# Designing a minibinder for a Pseudomonas ferredoxin subunit

The target is the ferredoxin subunit of a nitrite reductase or ring-hydroxylating dioxygenase from Pseudomonas.

Target sequence: MKVAKSDRRRLCHLEQIAPGQSLGFRKESTGPDDIFLVNDCGNIYGYKNSCPHWPGSTMPVRKNRYLDSESSHIVCSGHGALFEISSGLCIKGPCIGLRLTPVSLEITEMKEIFLLEE

Starting binder: GLDEIPEYLKGLESKEEIKRFLRENPGLIPGVSPEVWRQAAEFIIRLIDSEDGEIDIDQLADHFKFRILEVMAQ

Modelled complex:
């Protein structure tokens, strides 16, 4: 029997995340976000909402606030760690050298962003 | 246990309600000493005060839980 094609999860329309913004998404209507997206100068990056300092801990305490005030780095609120947006590399804080876990995305012709299951 | 924390925070709507809960309940979770609770709570209160914007109560609960675990581990 052939295995069913991998499911994909709709996240948002591309226009819902402007350059310099970040958005979090959750599987259930309650509980913390499981992944987040960043629009950095028109490029969409996605990561698991899990800080490498303490795996399983979530990054922000404010809705959709994954970036610092200048929108130049991803921030973990717990210890103020900063991460490069494009690579997920921690460059400041207690987890220097560790990385955020990237997620696989598809952006369709209709500008819908989907999370690809791994 | 610690998994009850989201339920205790559910329905709190303001920064002041959340801070009051954190300050006033240091014996609420069996196995978490008042000192551990107080230390973790003060950290979370400082996070709440340091930024503007809508609090994500589910993520705040998660941060508090993991801060308790971190304080207990040193």
């Amino acid at each position: 029997m052939k295995v069913a094609k991998s499911d994909r999860r709709r996240l948002c329309h591309l226009e819902q995340i402007a350059p310099g913004q970040s958005l979090g998404f959750r599987k259930e209507s309650t509980g913390p976000d499981d992944i987040f997206l960043v629009n950095d100068c028109g490029n969409i990056y996605g990561y698991k909402n899990s800080c490498p300092h303490w795996p399983g801990s979530t990054m922000p305490v404010r809705k959709n606030r994954y970036l610092d005030s200048e929108s130049s780095h991803i921030v973990c609120s717990g210890h103020g760690a900063l991460f490069e947006i494009s690579s997920g590399l921690c460059i400041k804080g207690p987890c220097i050298g560790l990385r955020l876990t990237p997620v696989s995305l598809e952006i369709t012709e209709m500008k819908e962003i989907f999370l690809l299951e791994e | 246990g610690l998994d009850e924390i989201p339920e205790y925070l559910k329905g709190l709507e303001s920064k002041e309600e959340i801070k009051r809960f954190l300050r006033e309940n240091p014996g609420l979770i069996p196995g978490v000493s008042p000192e551990v609770w107080r230390q973790a709570a003060e950290f979370i209160i400082r996070l709440i005060d340091s930024e503007d914007g809508e609090i994500d109560i589910d993520q705040l609960a998660d941060h508090f839980k993991f801060r308790i675990l971190e304080v207990m581990a040193q």

All structures and outcomes here are computed predictions, and none has been tested in the lab.

## Q59L

Consider Q59L, which is predicted to worsen binding. In the binder's fourth helix, Q59 rests against target P32 and P60 and hydrogen bonds to D33, N49 and Y66. Leucine extends the packing to target T58 and V61, but its side chain cannot form hydrogen bonds. The extra packing apparently does not make up for those bonds, so glutamine stays.

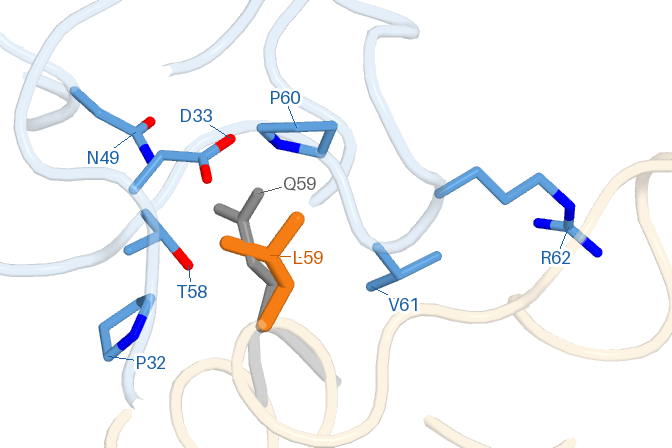
Q59L near target P32, D33, N49 and P60, with the old side chain in gray, the new one in orange and target residues in blue. In every panel, a dashed line is a polar contact in that particular model; the discussion ignores those that don't recur across predictions.

## K15L

Here K15L is examined, and predicted binding is unaffected. K15, in the binder's second helix, puts a positive charge close to target R62. Leucine removes that charge and has no lasting contact with the target, while binder E54 gains a salt bridge to target K63. The repulsion probably costs little, and the swap is not kept.

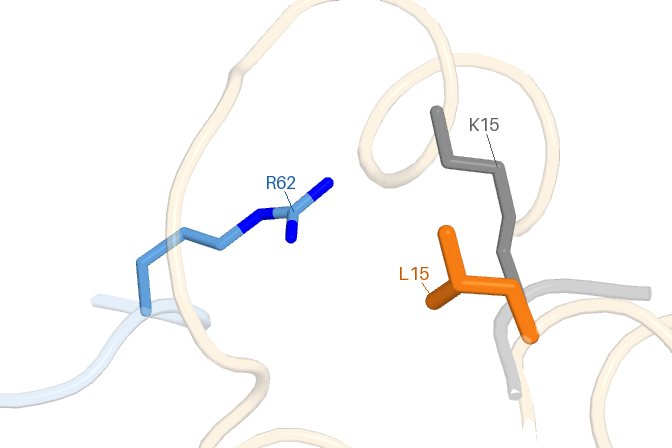
K15L shown with target R62.

## E70Q

Here's the takeaway for E70Q: modelled binding deteriorates. E70, late in the binder's fourth helix, lies against target W54 and hydrogen bonds to H79. Glutamine keeps the bond but loses the W54 contact, and binder Q59 loses its bond to target Y66. The glutamate's charge or its fit against the tryptophan may be what matters, and it remains in place.

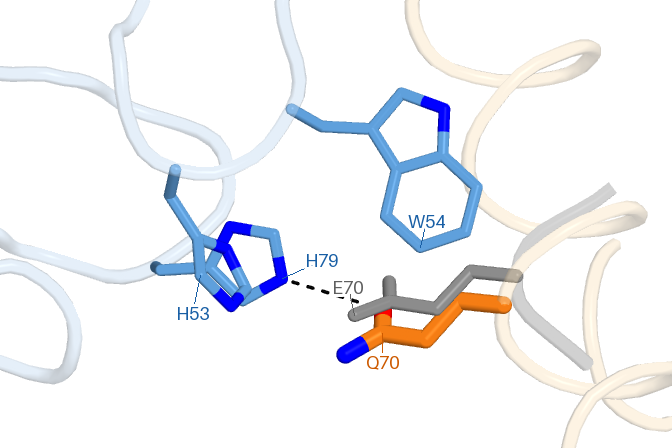
E70Q beside target H53, W54 and H79.

## D58Y

By the model's reckoning, the D58Y variant is a stronger binder than the parent sequence. Near the start of the binder's fourth helix, D58 forms a salt bridge with target R26 and a hydrogen bond to the G31 backbone. Tyrosine gives these up and lies along target T30, G31 and P32.

A broad ring plausibly suits this loop, where glycine leaves the backbone accessible and proline offers a nonpolar surface. Although binder Q59 loses its bond to target Y66, the predicted balance is favorable, and D58Y joins the parent sequence.

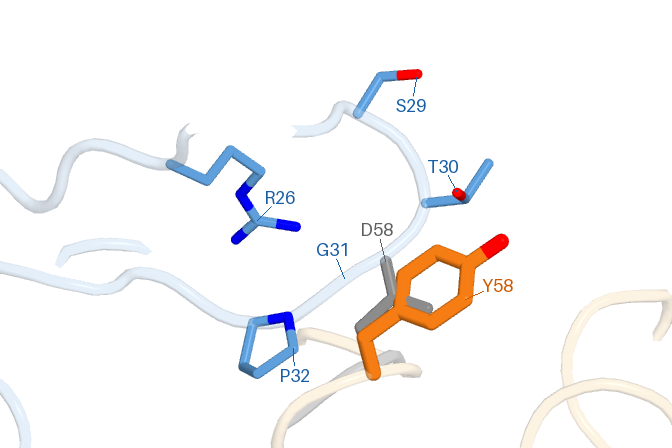
D58Y with target R26, T30, G31 and P32.

## E51Y

Consider E51Y, which is expected to weaken binding. E51 sits in the loop between the binder's third and fourth helices, where it now forms a salt bridge with target R65. Tyrosine preserves a backbone hydrogen bond to target R62 and leans against that arginine, but the salt bridge disappears. Charge seems more valuable than added surface here, so glutamate is retained.

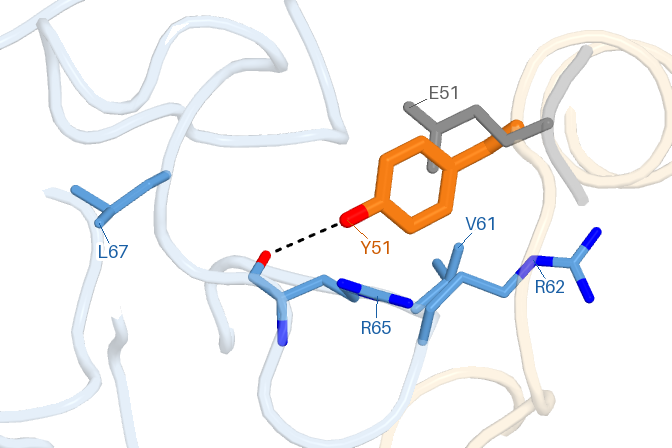
E51Y near target R62 and R65.

## F66R

Here the swap is F66R, and computed binding is essentially unchanged. In the binder's fourth helix, F66 covers target G56 and S57. Arginine instead lies against W54 and S57 and adds a hydrogen bond to the serine. The exchange looks roughly even, and the parent sequence keeps phenylalanine.

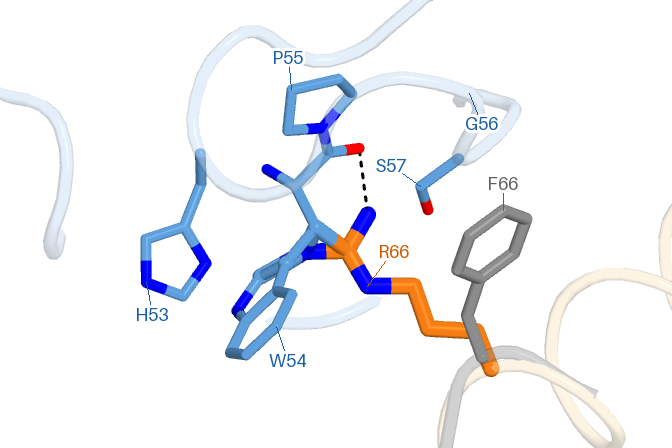
F66R alongside target W54, G56 and S57.

## I55L

The takeaway for I55L is that predicted binding improves. This binder loop residue touches target R62 both before and after the swap. The gains appear nearby, as binder L47 adds a backbone hydrogen bond to that arginine and binder D56 settles against it.

Leucine branches farther from the backbone than isoleucine, which may let the loop fit more comfortably around target R62. I55L is carried forward with D58Y.

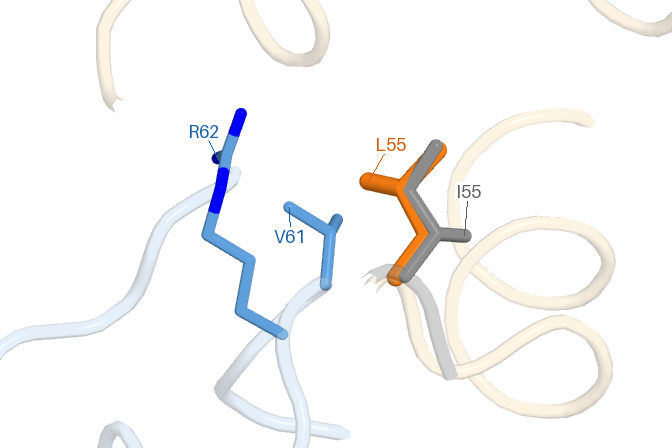
I55L next to target V61 and R62.

## F66I

By the model's reckoning, the F66I variant binds as well as the parent sequence. Binder F66 now spans target W54, G56 and S57, whereas the smaller isoleucine reaches only W54. Together with the arginine result, this suggests that the position does not need an aromatic ring. With no clear gain, the swap is set aside.

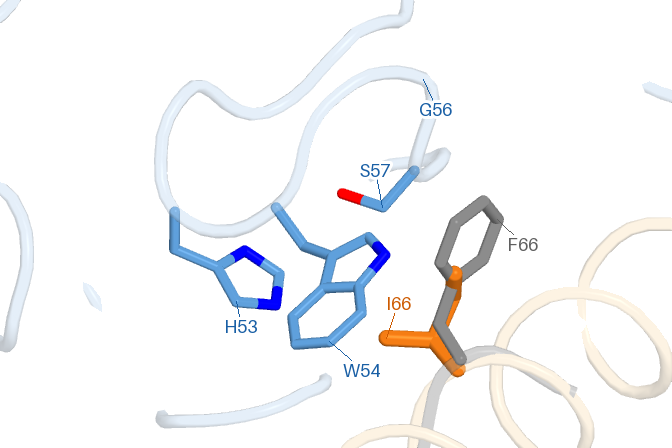
F66I with target W54, G56 and S57.

## Q59W

Consider Q59W, which sharply worsens predicted binding. In the parent sequence, Q59 fits among target P32, T58 and P60 while hydrogen bonding to D33 and N49. With tryptophan, the model cannot place the binder reliably, so there are no new contacts to interpret. The large ring probably overfills the site and fails to satisfy its polar groups. Glutamine stays.

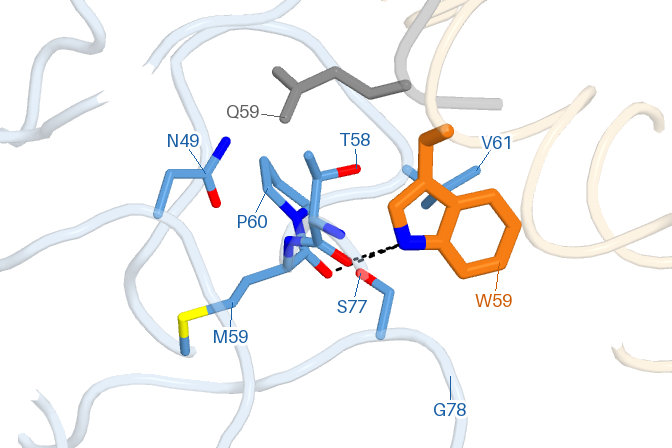
Q59W shown with target N49, T58, P60 and V61.

## D62N

Here D62N is examined, and modelled binding is enhanced. From the binder's fourth helix, D62 hydrogen bonds to target T58, including its backbone. Asparagine preserves those bonds, rests against T58 and also bonds to the backbone of target G56. Binder Q59 regains its bond to target Y66.

Asparagine is about the size of aspartate but can donate hydrogen bonds as well as accept them, which likely suits the exposed backbone of a loop. D62N joins I55L and D58Y in the parent sequence.

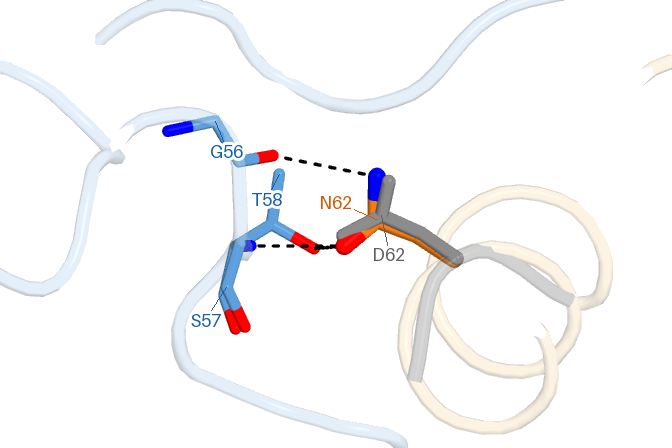
D62N beside target G56, S57 and T58.

## L60F

Here's the takeaway for L60F: predicted binding deteriorates badly. L60, in the binder's fourth helix, sits against target V61, while the larger phenylalanine only grazes it. That change alone hardly explains so large a drop. The rigid ring may fit poorly where leucine sits, and the swap is discarded.

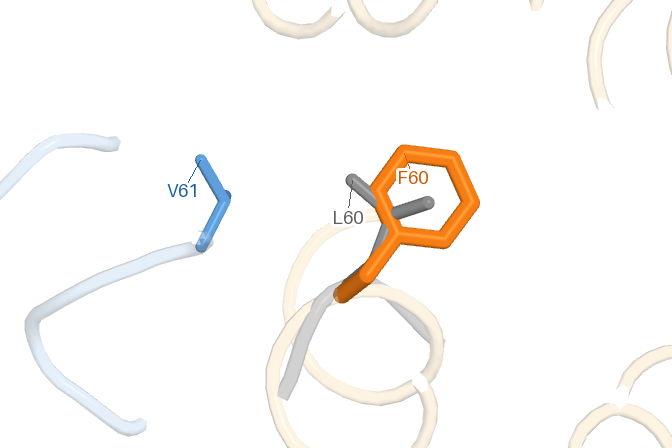
L60F near target V61.

## D52E

The model rates the D52E variant as about as good a binder as the parent sequence. Either residue in this binder loop position makes backbone hydrogen bonds to target R62 and R65. Lengthening the side chain while keeping its charge presumably does little to disturb them. Aspartate remains.

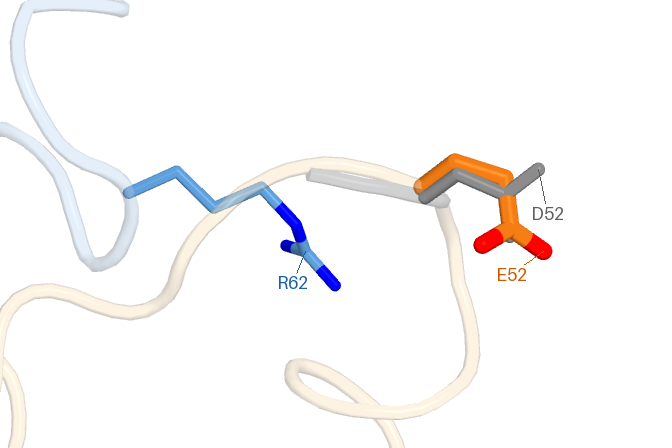
D52E shown with target R62.

## Q59L, revisited

Consider Q59L on the updated parent sequence, where it again lowers predicted binding. Binder Q59 now hydrogen bonds to target D33, N49, T58 and Y66. Leucine replaces that network with wider packing against target P32, D33, T58, P60 and V61.

Other contacts shift too: binder H63 gains packing against target T58 and M59, while binder L60 loses touch with target V61. The same outcome in both backgrounds strengthens the inference that the glutamine's hydrogen bonds matter, and it is kept.

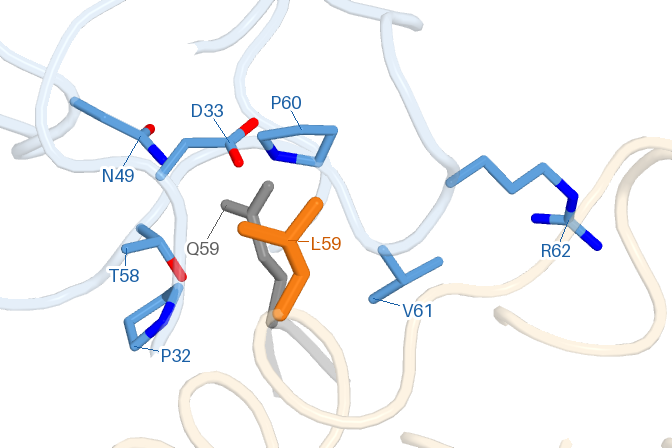
Q59L among target P32, D33, N49, T58, P60 and V61.

## E51W

Here the swap is E51W, and computed binding is greatly diminished. Like tyrosine at this binder loop position, tryptophan keeps the backbone bond to target R62 and lies against it, but forfeits the salt bridge to R65. Binder D56 also loses its contact with target R62.

Both aromatic swaps remove the charge, so the steeper fall may reflect tryptophan's bulk disturbing the loop. The parent sequence is unchanged.

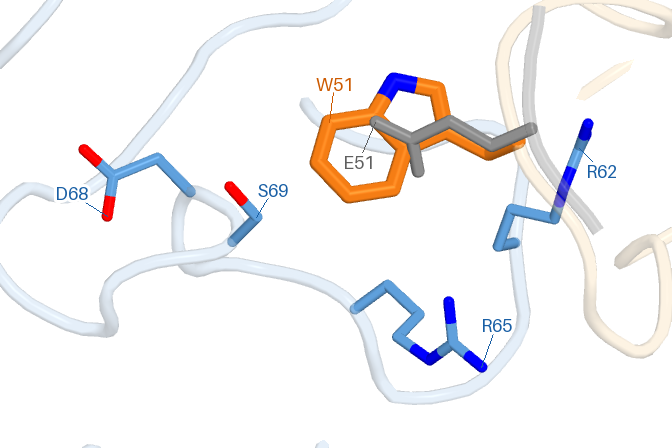
E51W beside target R62 and R65.

## L69Y

The takeaway for L69Y is that predicted binding holds steady. Near the end of the binder's fourth helix, leucine and tyrosine both meet target W54. Elsewhere, binder E54 gains a salt bridge to target K63, and binder L60 loses its contact with target V61. An aromatic partner for the tryptophan offers no evident advantage, so leucine stays.

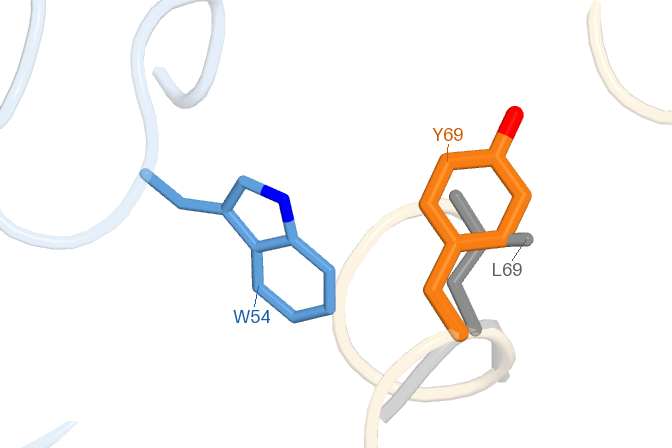
L69Y next to target W54.

## E51D

By the model's reckoning, the E51D variant binds on a par with the parent sequence. Aspartate retains the salt bridge to target R65 and the backbone bond to R62, which it also rests against. Along the binder loop, D52 loses its backbone bonds to these arginines while G53 gains a bond to target R62.

Set beside the aromatic swaps, this points to negative charge as the useful feature at binder position 51. The shorter acid is tolerated but not adopted.

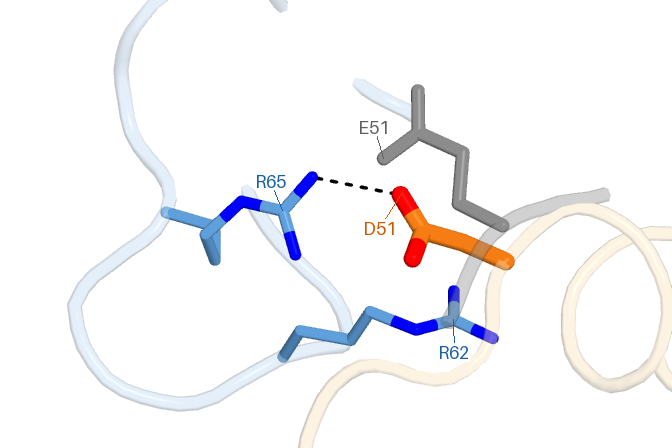
E51D with target R62 and R65.

## L47K

Consider L47K, which is expected to leave binding about where it is. L47, in the binder's third helix, makes a backbone hydrogen bond to target R62. Lysine keeps it, bonds to the backbone of target S77 and G78, and touches G78. The cost of ordering a flexible, charged side chain and removing its water may cancel these gains. The swap is not carried forward.

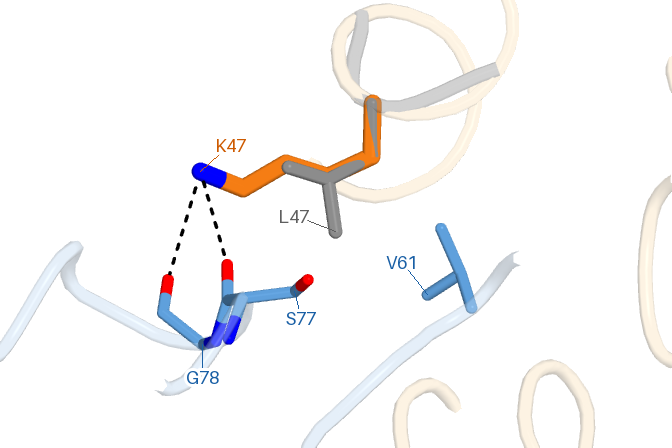
L47K near target V61, S77 and G78.

## E54D

Here E54D is examined, and modelled binding is unaffected. In the binder loop, E54 lies against target K63 and pairs with it through a hydrogen bond between their backbones. Aspartate does the same, suggesting that main-chain position matters more here than side-chain length. The parent sequence retains glutamate.

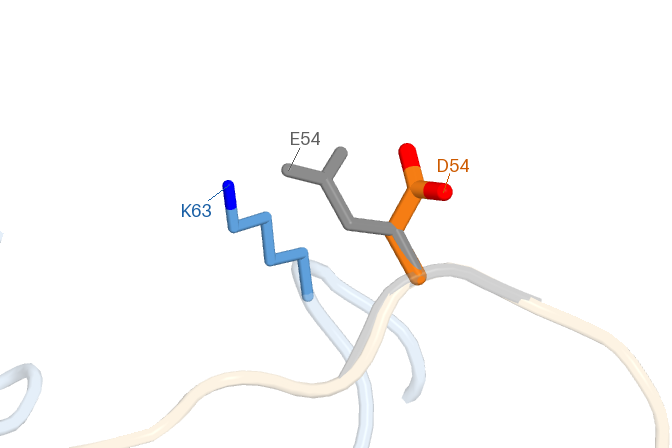
E54D alongside target K63.

## Y58T

Here's the takeaway for Y58T: predicted binding weakens. Threonine still touches target G31 and P32 but no longer reaches T30 as tyrosine does. Binder Q59 also loses its bond to target Y66, and binder N62 its packing against target T58. This supports the idea that tyrosine helps by covering more of the target loop, and it stays.

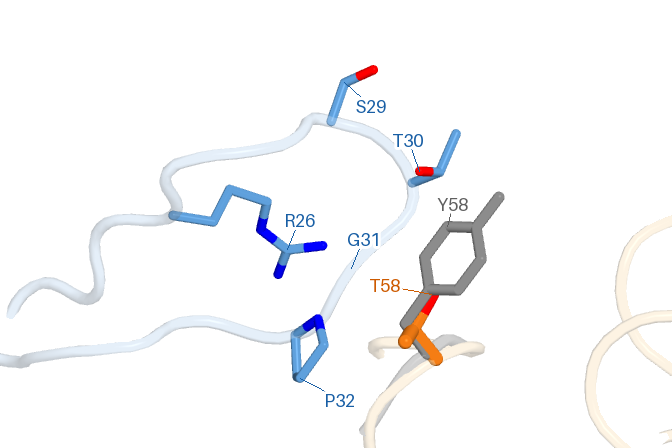
Y58T beside target T30, G31 and P32.

## The resulting design

The best design is I55L/D58Y/D62N. It is predicted to bind far better than the starting binder, and its interface is modelled with confidence.

Final sequence: GLDEIPEYLKGLESKEEIKRFLRENPGLIPGVSPEVWRQAAEFIIRLIDSEDGELDIYQLANHFKFRILEVMAQ

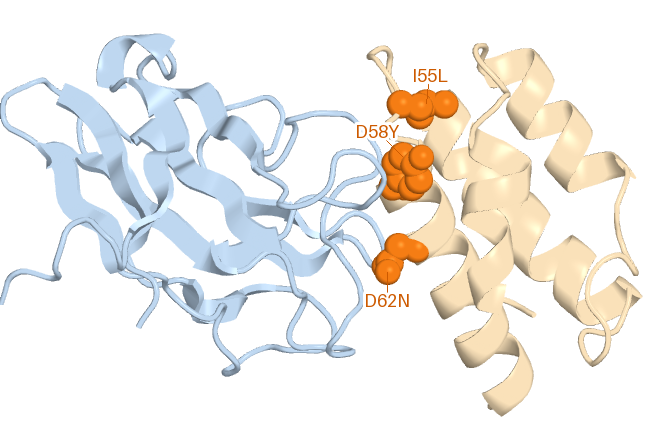
The whole final complex, with the target in pale blue, the binder in pale orange and the I55L/D58Y/D62N side chains as orange spheres.

## What this target wants from a binder

The site is built from target loops, and the binder meets much of it with its fourth helix. There, the predictions favor a broad ring at Y58 to cover target T30 through P32, and polar amides at Q59 and N62. The glutamine bonds to target D33, N49, T58 and Y66, and the asparagine to G56 and T58. They also favor leucine at binder position 60 against target V61, and glutamate at 70 beside target W54 and H79. Binder H63 bonds to the target backbone from T58 to P60, although no variant tests its importance.

The preceding binder loop engages target R62, K63 and R65, largely through backbone hydrogen bonds. Here the predictions favor leucine over isoleucine at binder position 55 and an acidic side chain at 51. Binder D56, also untested, supplies a salt bridge to target R26.

Binder positions 15, 47, 52, 54, 66 and 69 tolerate the swaps tried, even though some of those swaps add contacts without any predicted benefit. The predictions argue against aromatic rings at binder positions 51 and 60, hydrophobic replacements at 59, a small side chain at 58 and glutamine at 70.